Student: How does an antibody grip a surface where acidic side chains sit beside hydrophobic ones and glycine-containing loops? That is the problem posed by this site on an acyl carrier protein from Actinomycetes.

The target sequence is: MSERVPTSTRDEVRQRILDWLGEELGDPHITGADNFLELGGHSMMAIELKTRIAREYGLSIGLADLFQRSISVAVARAEDGKATV

The starting Fv is: VH: DVQLQESGPSLVKPSQTLSLTCSVTGDSKSTRALSWIRKFPGNRLEYMGYVLYGGNAGYNPSLKSRISITRDTSKNQYYLDLNSVTTEDTATYYCANRALHYWGQGTLVTVSA VL: DIVLTQSPATLSVTPGNSVSLSCRASQSIIIALHWYQQKSHESPRLLIKYTSTLESGIPSRFSGSGSGTDFTLSINSVETEDFGMYFCQQDLIALKTFGGGTKLEIK

Tutor: It has to make up for the water that polar groups lose on binding, while also fitting the nonpolar ones. All structures and outcomes here are model predictions, with no assay behind them. Numbering runs sequentially along each chain, without an antibody scheme.

Student: Each step edits the working design, the best so far, and is compared with it. What does VH R32V do?

Tutor: It ranks far lower. VH Arg32, in CDR-H1, forms salt bridges with target Asp27 and Asp34 and lies against target His29 and Leu39. The valine variant cannot be placed reliably, but losing both charge and reach is the likely cost.

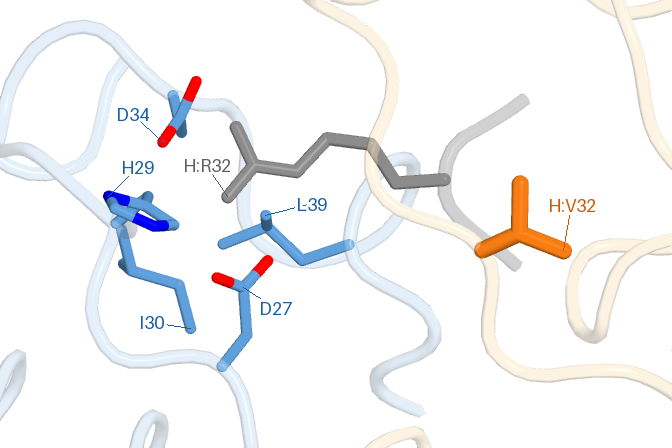
VH R32V beside target Asp27, His29, Asp34 and Leu39, with the old side chain gray, the new one orange and target residues blue. Throughout, dashed lines are the polar contacts of just the one model drawn; some don't hold up in repeat predictions, and the text doesn't count them.

Student: And VH Y53H, in CDR-H2?

Tutor: The predicted effect is neutral, so tyrosine stays. It rests on target Asp27, Pro28 and His29, hydrogen bonding to the last. The smaller histidine touches only Asp27, and a backbone hydrogen bond between VH Gly54 and target Gly26 disappears. Those extra contacts seem to add little.

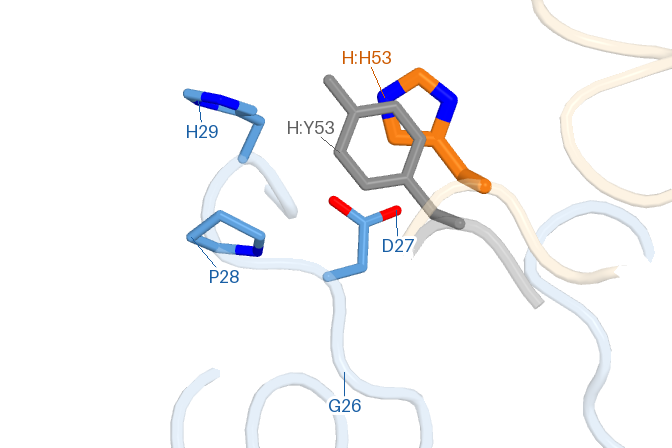
VH Y53H beside target Gly26, Asp27, Pro28 and His29.

Student: What about its neighbor, with VH L52V?

Tutor: That is expected to hurt. VH Leu52 makes a hydrophobic contact with target Leu25. Valine may be too short to reach, though the variant's binding geometry is uncertain.

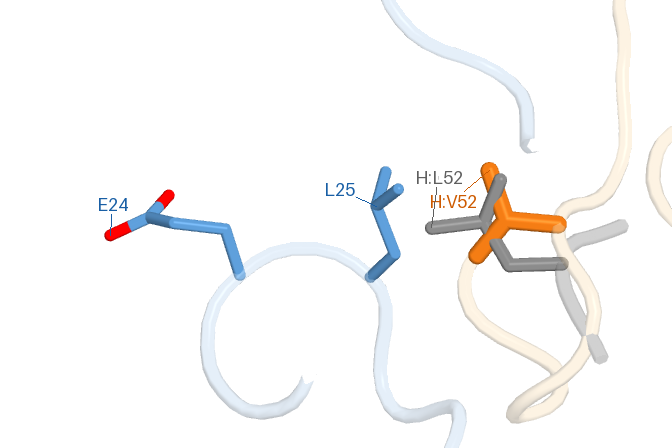
VH L52V near target Glu24 and Leu25.

Student: Suppose VH Y53K comes together with VL A94S.

Tutor: The pair is inferior by the score. It removes the ring lying on the target's Asp27 loop and adds a hydroxyl where VL Ala94 only grazes target His42. With no dependable structure and neither edit isolated, the blame cannot be assigned.

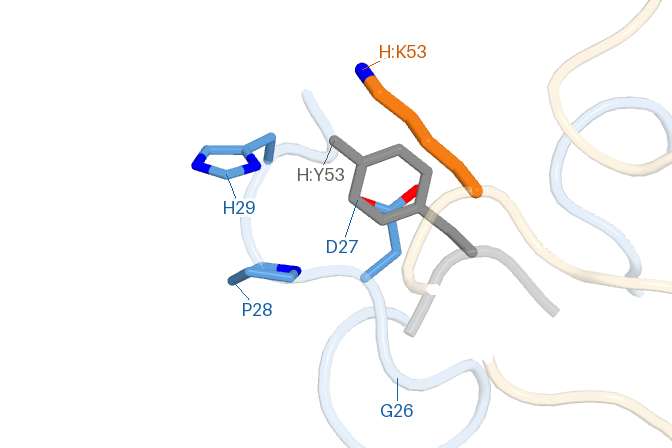
VH Y53K next to target Asp27, Pro28 and His29.

Student: How does VL L92D fare, in CDR-L3?

Tutor: It is computed to be strongly unfavorable. VL Leu92 hydrogen bonds through its backbone to target His42 and Met44, and nestles against that methionine. The new arrangement is unresolved, but a carboxylate probably suits this greasy neighbor poorly.

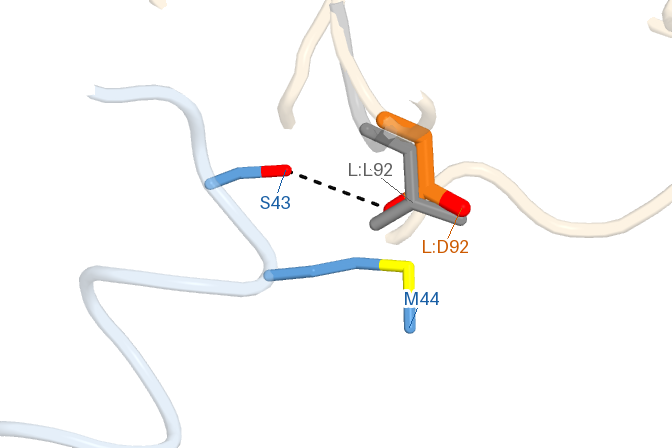
VL L92D beside target Ser43 and Met44.

Student: What happens with VH R32L plus VH L52D?

Tutor: The predicted effect is large and negative, and no trustworthy complex emerges. Leucine cannot replace the arginine's salt bridges, and aspartate puts a charge where VH Leu52 meets target Leu25. Either could contribute.

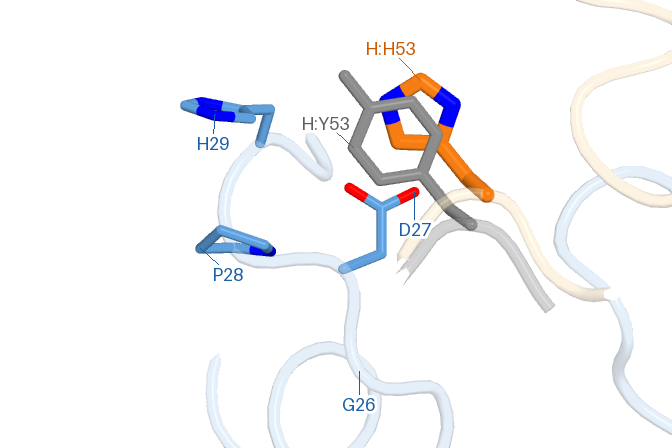
VH R32L and VH L52D with target Leu25, Asp27, Asp34 and Leu39.

Student: And VH Y53H with VH R98L, in CDR-H3?

Tutor: This step ranks lower. Leucine sits against target Gly40 as the arginine does, and histidine again keeps only target Asp27. VL Ile93 and Ala94 even gain contacts with target Met44 and His42, respectively, so the contacts do not readily explain the drop.

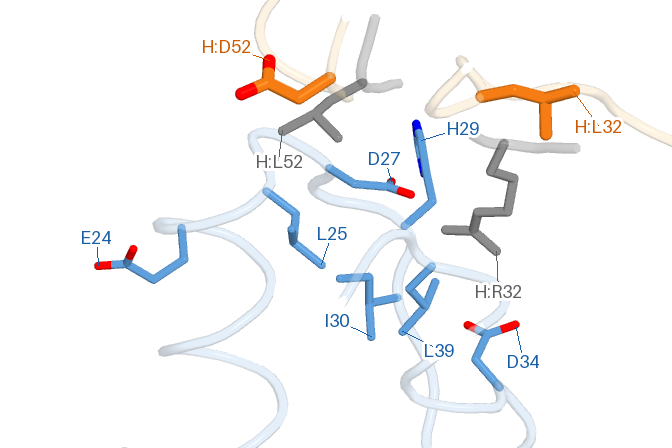
VH Y53H against the target loop from Gly26 to His29.

Student: Does VH S30G change anything?

Tutor: It ranks about level, and serine stays. Both residues merely brush target Glu38, so the hydroxyl seems to do little in this setting.

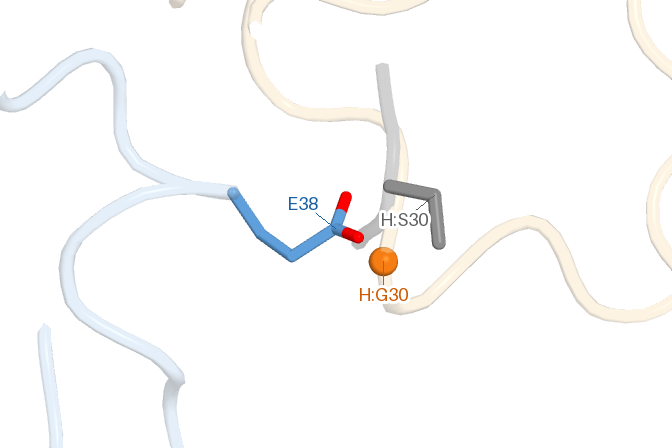
VH S30G near target Glu38.

Student: What if VH Y53H is paired with VH R98Q?

Tutor: That ranks higher, and both edits enter the working design. Glutamine keeps the contact with target Gly40, while histidine touches only target Asp27. The bond from VH Gly54 to target Gly26 goes, but VH Ala33 gains a backbone-to-backbone hydrogen bond with target Glu38. Since Y53H alone is neutral, glutamine probably drives the gain. An uncharged polar group may suit this spot better than arginine or leucine.

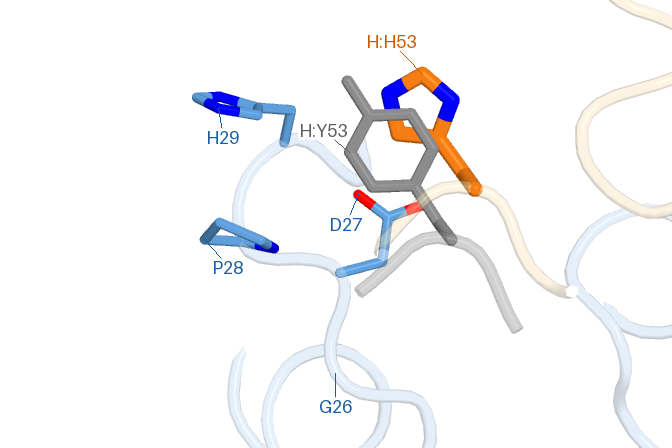
VH Y53H shown with target Gly26, Asp27, Pro28 and His29.

Student: What does VL Y50H do, in CDR-L2?

Tutor: It is expected to help and is carried forward. Both rings lean on target Phe67. The smaller one may fit more comfortably, but the unchanged contact leaves the reason open.

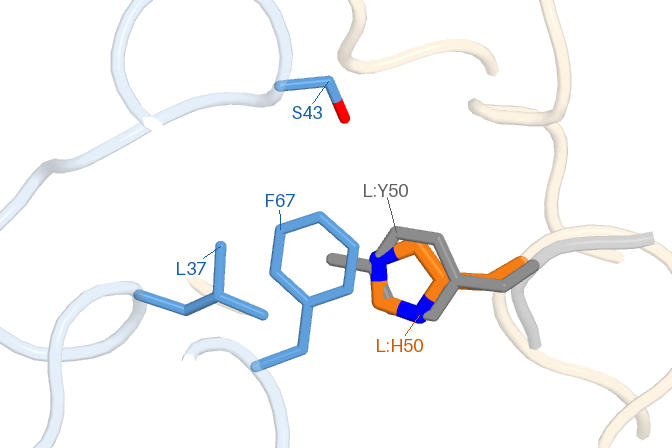
VL Y50H among target Leu37, Ser43 and Phe67.

Student: And reversing a charge, with VH R32D?

Tutor: That is far inferior by the score. The salt bridges to target Asp27 and Asp34 become impossible, and the acids presumably repel one another, although the variant has no reliable placement.

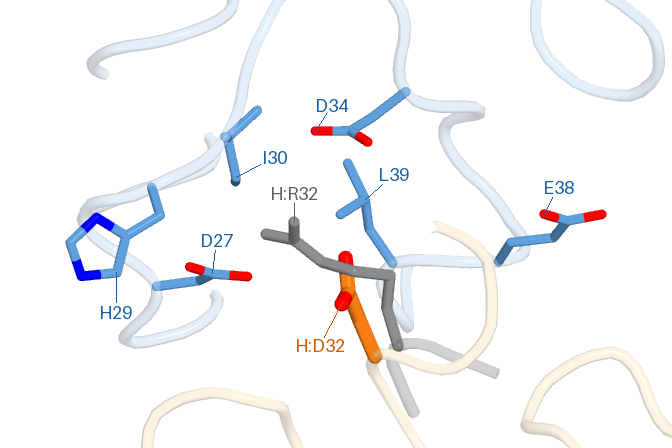
VH R32D near target Asp27, Asp34, Glu38 and Leu39.

Student: What about restoring the tyrosine, with VH H53Y?

Tutor: The ranking hardly moves, so histidine remains. Tyrosine adds target Pro28 and His29 to the Asp27 contact, again with no evident benefit.

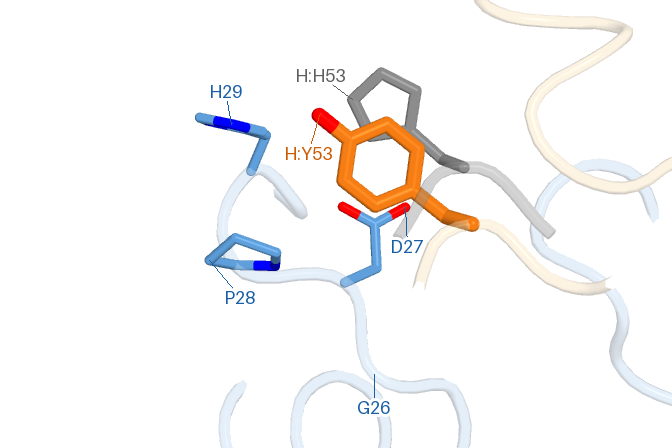
VH H53Y beside target Asp27, Pro28 and His29.

Student: How do VH R32I and VH H53K fare together?

Tutor: They are computed to be roughly neutral and are not kept. Isoleucine makes no lasting target contact, giving up the arginine's salt bridges. However, VH Lys53 bridges to target Asp34, in place of histidine's contact with Asp27, and VH Asn56 gains a hydrogen bond to the backbone of target Leu25. Lysine plausibly compensates, suggesting that the positive charge can come from another position.

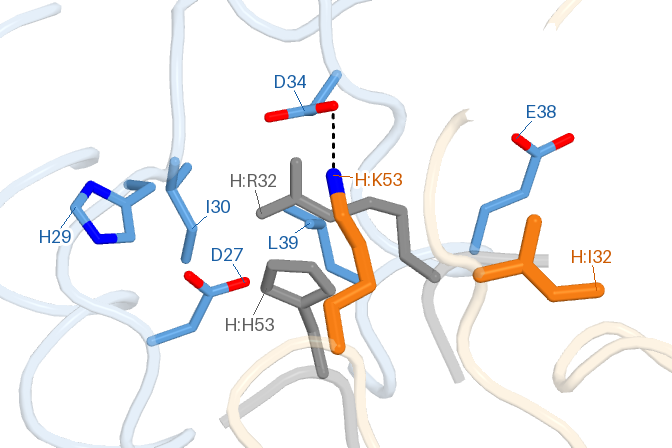
VH R32I and VH H53K with target Asp27, His29, Asp34 and Leu39.

Student: And VL L92N?

Tutor: Its predicted effect is negative. Asparagine retains the backbone bonds to target His42 and Met44 and still touches the methionine, while VH Gln98 gains a contact with target Glu38. The contacts alone do not explain it, but an amide, like the earlier carboxylate, is probably a poorer partner for methionine than leucine is.

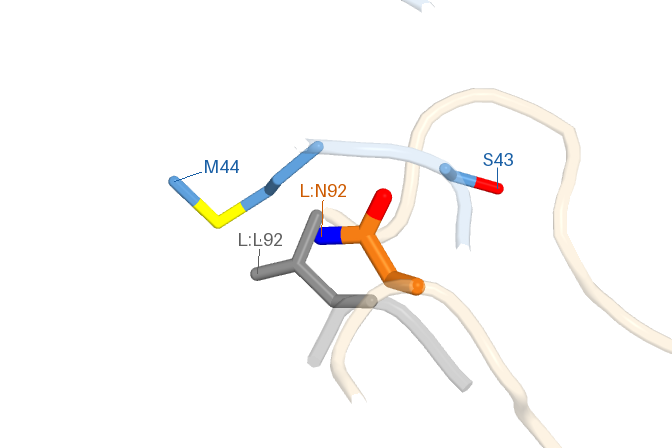
VL L92N next to target Ser43 and Met44.

Student: What does a shorter amide do, in VH Q98N?

Tutor: It ranks far higher and joins the working design. Asparagine still lies against target Gly40 and now hydrogen bonds to the backbone of target Leu37 and Gly41. VH Ser30 also gains a hydrogen bond to target Glu38, and VH Ala99 settles against target Leu37. Removing a methylene apparently aligns the amide with the target backbone and lets nearby residues fit closer.

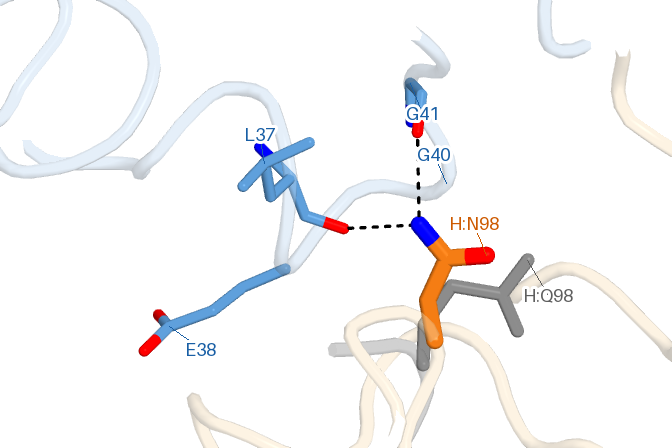
VH Q98N among target Leu37, Glu38, Gly40 and Gly41.

Student: Which design is best overall?

Tutor: This one, carrying VH Y53H, VH R98N and VL Y50H relative to the start. It ranks far higher than the starting Fv, and its interface is predicted with confidence.

Its sequence is: VH: DVQLQESGPSLVKPSQTLSLTCSVTGDSKSTRALSWIRKFPGNRLEYMGYVLHGGNAGYNPSLKSRISITRDTSKNQYYLDLNSVTTEDTATYYCANNALHYWGQGTLVTVSA VL: DIVLTQSPATLSVTPGNSVSLSCRASQSIIIALHWYQQKSHESPRLLIKHTSTLESGIPSRFSGSGSGTDFTLSINSVETEDFGMYFCQQDLIALKTFGGGTKLEIK

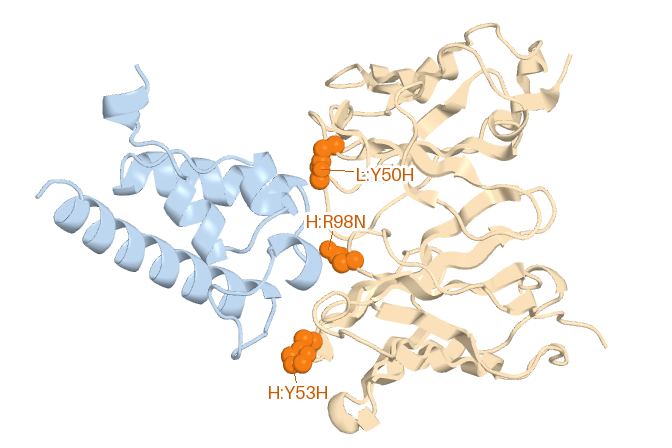
The final complex, with the target pale blue, the binder pale orange and side chains that differ from the start as orange spheres.

Student: So what does this target want from a binder?

Tutor: The predictions favor a short, neutral amide at VH 98 to bond with the target backbone around Gly40. They also favor a positive charge facing the target's Asp27 and Asp34 patch, supplied by VH Arg32, which bridges to Asp27 in the final model. Leucines at VH 52 and VL 92 suit target Leu25 and Met44, and histidine is preferred to tyrosine at VL 50, beside target Phe67. VH 53 accepts either ring.

Hydrogen bonds complete the modelled interface, from VH Ser30 and Ala33 to target Glu38, and from VL Asp91 and Leu92 to target His42 through Met44. The predictions argue against removing the positive charge without a replacement, reversing it, shortening VH Leu52, making VL 92 polar or acidic, and putting leucine at VH 98.